# Refining a minibinder against a tRNA methyltransferase

The starting design is a 70-residue minibinder that rests two helices against its target, tRNA (cytidine(34)-2'-O)-methyltransferase from Gammaproteobacteria.

Target sequence: MFHIILYQPQIPQNTGGILRLCANTGTKLHIIEPMGFQLSDKQLKRSGLDYIANAVLQRYEDLESCLSSIKANNVYLCSTKAATVYSDAQFCENDALIFGSETNGLPLEVMQVYPEDRKITIPMCTEHGRSLNLAMACGIVIYEAWRQLSFK

Starting design: SDDEEDDRSVERVLRMVKIVLRPAFSIKHLRQIIKLLKGLLKKKGLGPSLREEVRKLIAYLEEEIKKREQ

All structures and outcomes here are computed predictions, and none has been verified by measurement.

On the binder's first helix, Arg12 and Val13 lie against target Glu109. Binder Met16, Val17 and Val20 cover a largely nonpolar patch formed by target Val110, Val113 and Tyr114, while binder Ile19 reaches target Glu64 and Leu67 on another helix. From the binder's second helix, His29 meets target Pro115, and Leu36 meets target Gln112 and Val113.

Each mutant carries one or more replacements in the binder and is compared with the running best, initially the starting design.

## 1. Val13 to Ser

Following Val13 to Ser, the binder is predicted to bind much more weakly. Valine on the first helix rests against target Glu109, whereas the mutant has no reliable placement on the target. Serine is smaller and polar, so the loss may reflect missing nonpolar surface, either at the interface or within the binder. The starting design is retained.

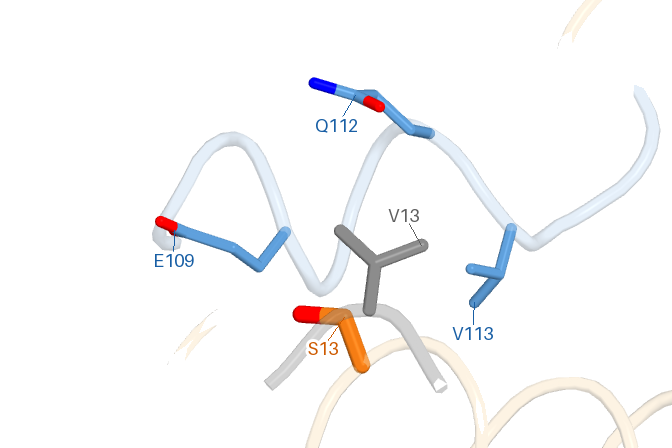
Val13 to Ser, overlaid on the earlier pose, with the old side chain gray, the new one orange and target Glu109, Gln112 and Val113 blue. The close-ups each come from a single predicted structure, whose polar contacts are dashed; the text follows the consensus of the predictions, so the two can differ.

## 2. Arg12 to Thr and Val13 to Ser

The bottom line on Arg12 to Thr with Val13 to Ser is much poorer predicted binding. Both original residues touch target Glu109, and without them no convincing complex emerges. Ser13 is already damaging alone, so this mutant says little about Thr12. Neither is kept.

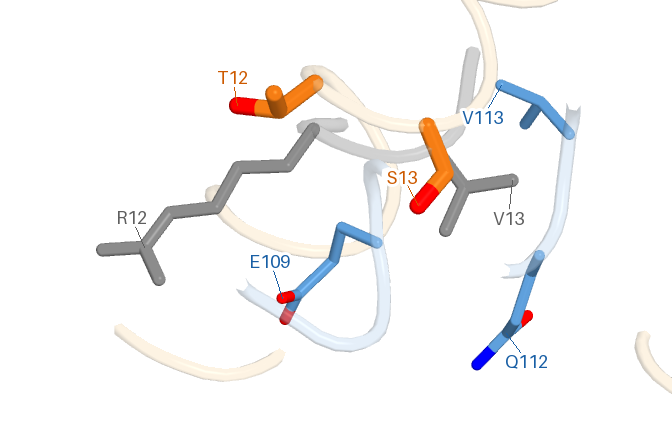
Arg12 to Thr and Val13 to Ser, overlaid on the earlier pose beside target Glu109, Gln112 and Val113.

## 3. Val20 to Ala and Leu46 to Ile

The mutant combining Val20 to Ala and Leu46 to Ile is expected to bind more strongly than the running best. On the first helix, Val20 touches target Val113 and Tyr114, while alanine keeps only Tyr114. Binder Arg15 gains a salt bridge to target Asp62, and binder Met16 now reaches target Tyr114.

A smaller side chain may let the helix settle more favorably. Binder position 46 lies in a loop and makes no lasting target contact before or after, but its contribution cannot be separated out. Both replacements enter the new running best.

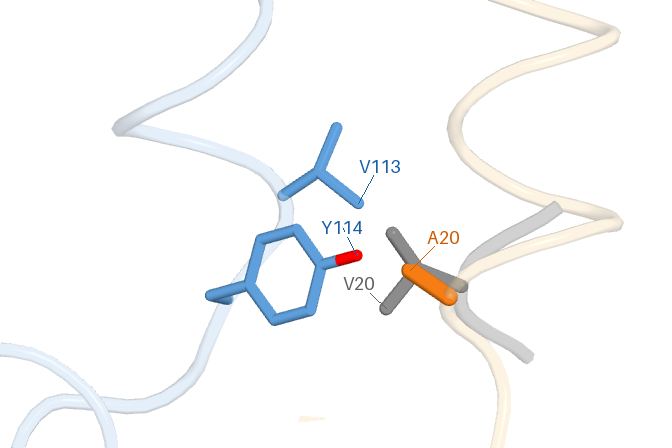
Val20 to Ala beside target Val113 and Tyr114.

## 4. Ala20 to Ser

Following Ala20 to Ser, the binder is predicted to bind about as strongly as before. Serine preserves the contact with target Tyr114 and also touches Val113. The site appears to tolerate a hydroxyl group on a small side chain, without any clear benefit. Ala20 stays.

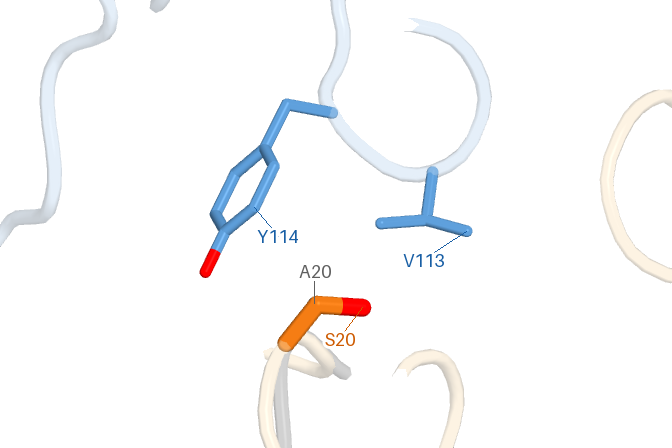
Ala20 to Ser beside target Val113 and Tyr114.

## 5. Ala20 to Glu and Arg22 to His

For Ala20 to Glu with Arg22 to His, the computed result is far poorer binding. In the running best, Ala20 meets target Tyr114, and Arg22, in a binder loop, forms a hydrogen bond to the backbone of target Asn73. The mutant cannot be placed with confidence.

Glutamate brings bulk and charge to a nonpolar patch, and histidine may be too short for the hydrogen bond. Either could be responsible, and both are discarded.

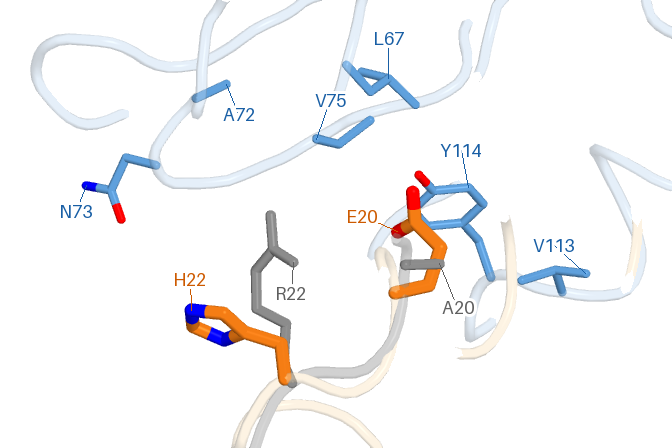
Ala20 to Glu and Arg22 to His, overlaid on the earlier pose near target Asn73, Val113 and Tyr114.

## 6. Leu36 to Gln

The Leu36 to Gln mutant is expected to bind far more weakly than the running best. Leucine on the second helix leans against target Gln112, but with glutamine no dependable binding arrangement appears. Since the side chains are similar in size, nonpolar character probably matters here, for the contact or for the binder's fold. Leu36 is retained.

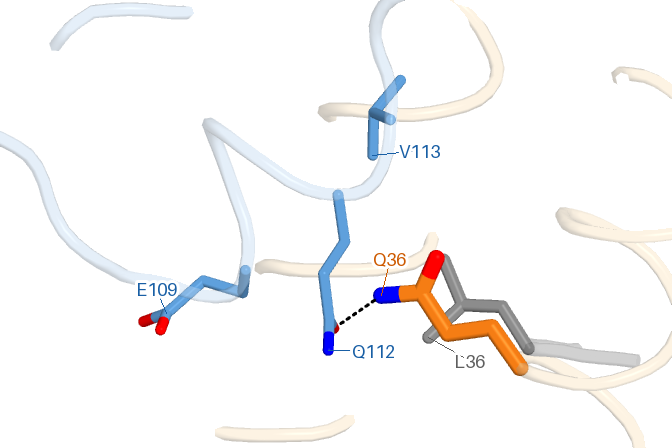
Leu36 to Gln beside target Glu109, Gln112 and Val113.

## 7. Arg22 to Ala

Following Arg22 to Ala, modelled binding is much weaker. Alanine's side chain cannot donate the hydrogen bond that arginine makes to the backbone of target Asn73, and the binder's position becomes uncertain. This single replacement suggests that the long, polar arginine anchors the loop. Arg22 stays.

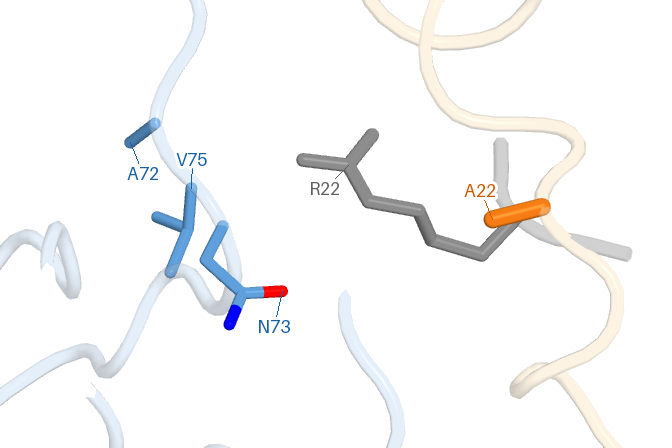
Arg22 to Ala, overlaid on the earlier pose beside target Ala72, Asn73 and Val75.

## 8. Phe25 to Leu

The bottom line on Phe25 to Leu is much poorer predicted binding. From its binder loop, phenylalanine rests on target Pro115, whereas leucine finds no steady partner. Aromatic rings often stack well against proline, which may explain the preference.

Binder Leu36 gains contact with target Val113, but the links from binder Arg15, Met16 and Arg22 to target Asp62, Tyr114 and Asn73, respectively, disappear. The ring may therefore help position the whole binder, and Phe25 is kept.

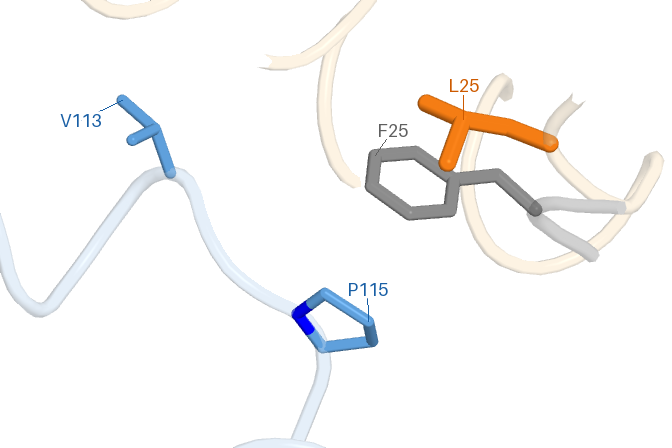
Phe25 to Leu beside target Val113 and Pro115.

## 9. Val13 to Met and Ile19 to Met

The mutant with Val13 to Met and Ile19 to Met is expected to bind more weakly than the running best. On the first helix, position 13 still touches target Glu109, while position 19 keeps target Ser68 but loses Leu67. Binder Arg15 also loses its salt bridge to target Asp62, and binder Met16 its contact with target Tyr114.

Flexible methionines may fit less snugly than the branched originals, although neither replacement can be blamed individually. The running best is unchanged.

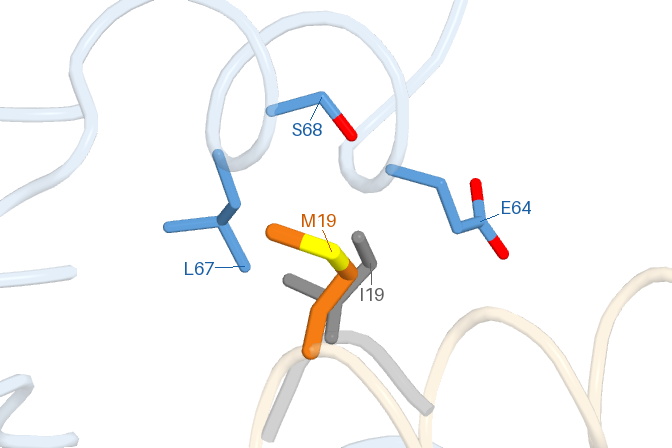
Ile19 to Met beside target Glu64, Leu67 and Ser68.

## 10. Phe25 to Leu and His29 to Leu

Following Phe25 to Leu and His29 to Leu, the binder is predicted to bind much more weakly. In the running best, both rings touch target Pro115. His29, on the second helix, also meets target Tyr114 and hydrogen bonds to the backbone of target Val113. The mutant yields no trustworthy complex. Because Leu25 alone causes a large loss, the effect of Leu29 is unresolved. Neither is carried forward.

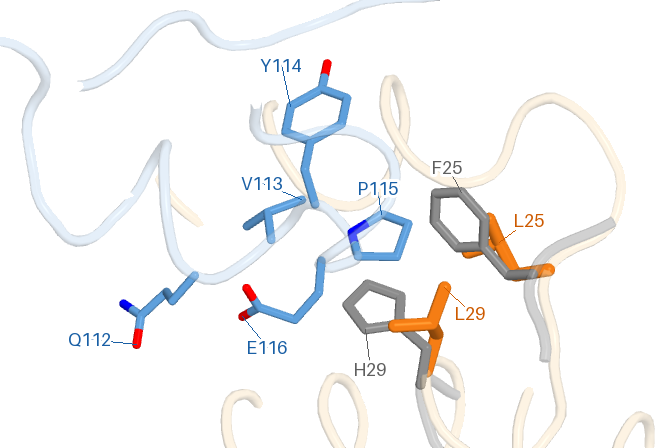
Phe25 to Leu and His29 to Leu, overlaid on the earlier pose near target Val113, Tyr114 and Pro115.

## 11. Arg15 to Ser

For Arg15 to Ser, the verdict is that predicted binding is essentially unaffected. Arginine on the first helix forms a salt bridge with target Asp62 and lies along Glu64, whereas serine only grazes Glu64. Binder Arg22 gains a hydrogen bond to the backbone of target Ala72.

That bond may compensate, or the salt bridge may be worth little, as is common where water competes for the charges. The running best keeps Arg15.

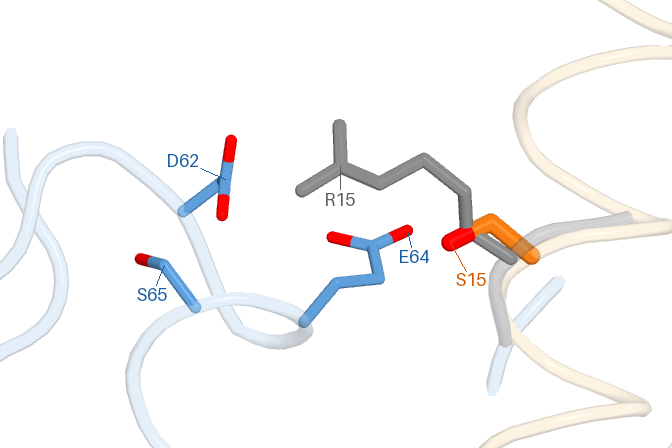
Arg15 to Ser beside target Asp62, Glu64 and Ser65.

## 12. Arg12 to Gln and Leu36 to Ala

The mutant pairing Arg12 to Gln with Leu36 to Ala is expected to bind far more weakly than the running best. Beforehand, Arg12 only brushes target Glu64, while Leu36 sits against target Gln112. Afterwards, the binder has no well-defined position. Given the result with Gln36, losing leucine is the likelier cause, though the pair does not prove it. Both replacements are dropped.

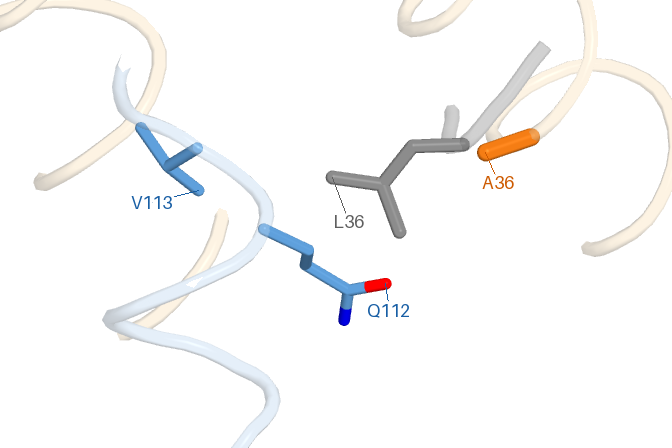
Leu36 to Ala, overlaid on the earlier pose beside target Gln112 and Val113.

## 13. Arg15 to Gln and Ile19 to Arg

Following Arg15 to Gln and Ile19 to Arg, computed binding is much weaker. The original Arg15 engages target Asp62 and Glu64, and Ile19 covers target Leu67 and Ser68. The mutant's contacts cannot be assigned reliably. Since position 15 tolerates serine, suspicion falls on Arg19, whose long, charged side chain seems poorly suited to target Leu67. Neither replacement is kept.

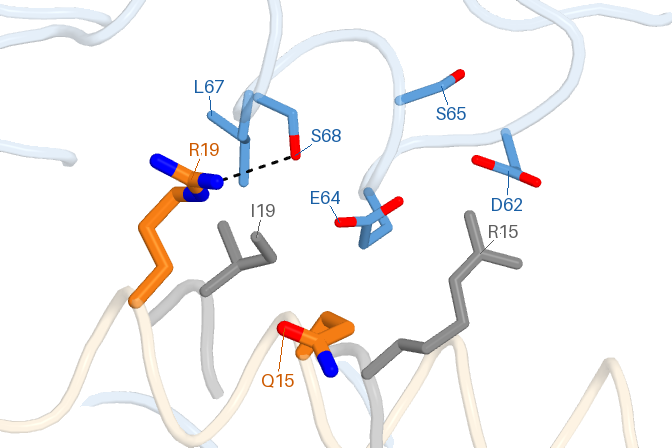
Arg15 to Gln and Ile19 to Arg near target Asp62, Glu64, Leu67 and Ser68.

## 14. His29 to Trp

The bottom line on His29 to Trp is greatly improved predicted binding. Histidine touches target Tyr114 and Pro115 and hydrogen bonds to the backbone of Val113. Tryptophan gives up that bond but spreads across target Gln112, Val113, Tyr114 and Pro115. Binder Ile33 gains contact with target Val113, and binder Met16 trades target Tyr114 for Val110.

The broad indole ring probably covers enough surface to outweigh the lost bond. This mutant becomes the running best.

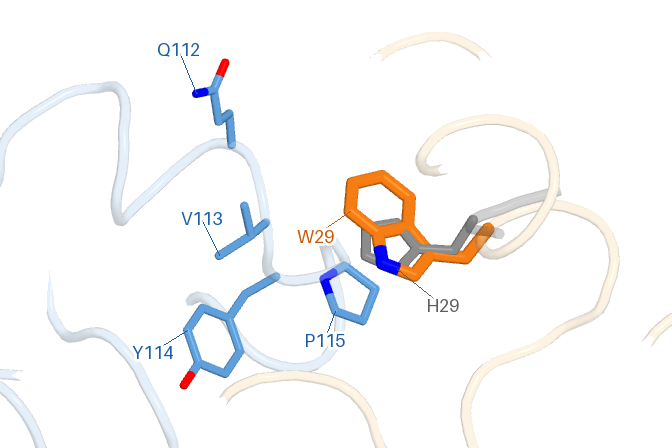
His29 to Trp beside target Gln112, Val113, Tyr114 and Pro115.

## 15. Ile33 to Leu

The Ile33 to Leu mutant is expected to bind on par with the running best. Both side chains reach target Val113 from the second helix. They share size and nonpolar character, and their different branching seems to matter little here. Ile33 stays.

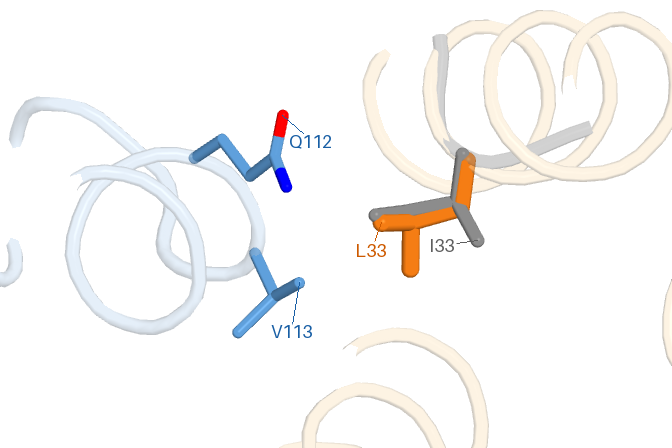
Ile33 to Leu beside target Gln112 and Val113.

## 16. Ala20 to Leu

Following Ala20 to Leu, the binder is predicted to bind much more weakly. Alanine fits against target Val113 and Tyr114, but the leucine mutant finds no convincing fit. Together with the tolerance of serine, this suggests a space too tight for a large side chain, even a nonpolar one. Ala20 is retained.

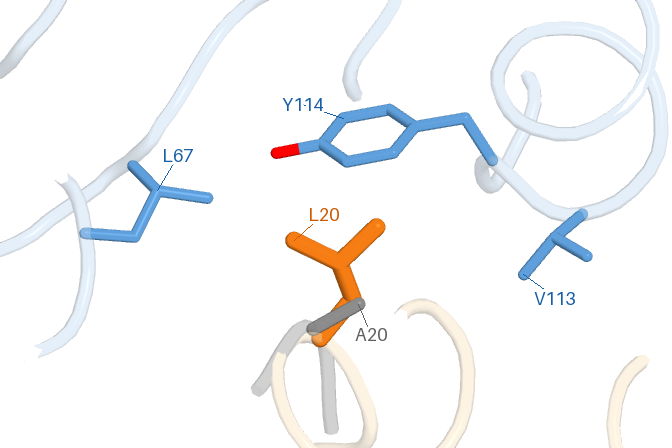
Ala20 to Leu beside target Leu67, Val113 and Tyr114.

## 17. Ile33 to Asn

For Ile33 to Asn, the computed result is far poorer binding. Asparagine only skims target Val113, where isoleucine sits firmly. Binder Ala20 loses target Val113, and binder Trp29 loses target Tyr114. New hydrogen bonds run from binder Trp29 and Gln32 to the backbones of target Val113 and Gln112, respectively, but apparently cannot make up for the lost nonpolar packing. The replacement is discarded.

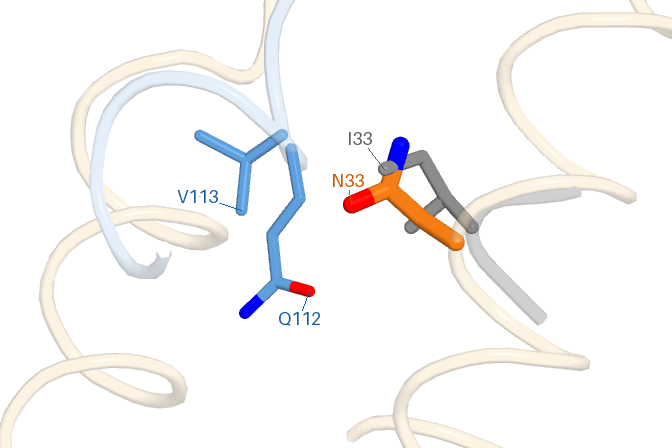
Ile33 to Asn beside target Gln112 and Val113.

## The resulting design

The overall best is mutant 14, which carries Val20 to Ala, His29 to Trp and Leu46 to Ile. Its interface is modelled with confidence, and it is predicted to bind far better than the starting design.

Final sequence: SDDEEDDRSVERVLRMVKIALRPAFSIKWLRQIIKLLKGLLKKKGIGPSLREEVRKLIAYLEEEIKKREQ

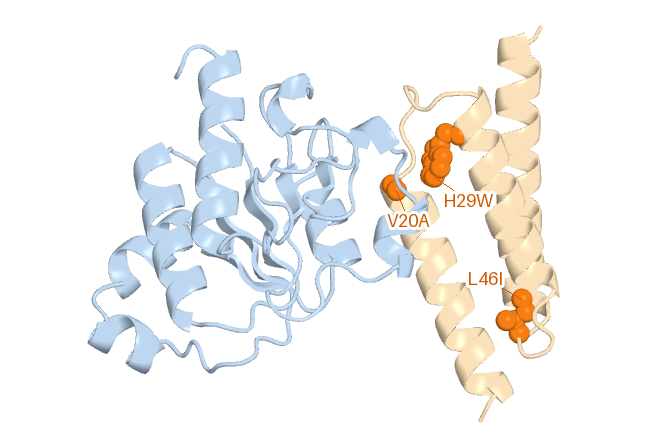
The whole final complex, with the target pale blue, the binder pale orange and side chains that differ from the start as orange spheres.

## What this target wants from a binder

The predictions favor close, mostly nonpolar coverage of target Gln112 through Pro115. On the binder, that means tryptophan at position 29, phenylalanine at 25, isoleucine or leucine at 33, and leucine at 36. Position 20 does best with a small residue, alanine or serine. Binder Met16 and Val17 also cover target Val113, although no mutant tests them.

Around this patch, the predictions favor keeping binder Val13, along with Arg22 for its hydrogen bond to the backbone of target Asn73. Binder Ile19 appears to suit target Leu67, on the evidence of paired replacements only, while the salt bridge from binder Arg15 seems dispensable.

The changes to avoid are bulk at binder position 20, polar side chains at 13, 33 or 36, a short side chain at 22, and loss of the ring at 25. In these models, added hydrogen bonds do not rescue poor packing around target Val113.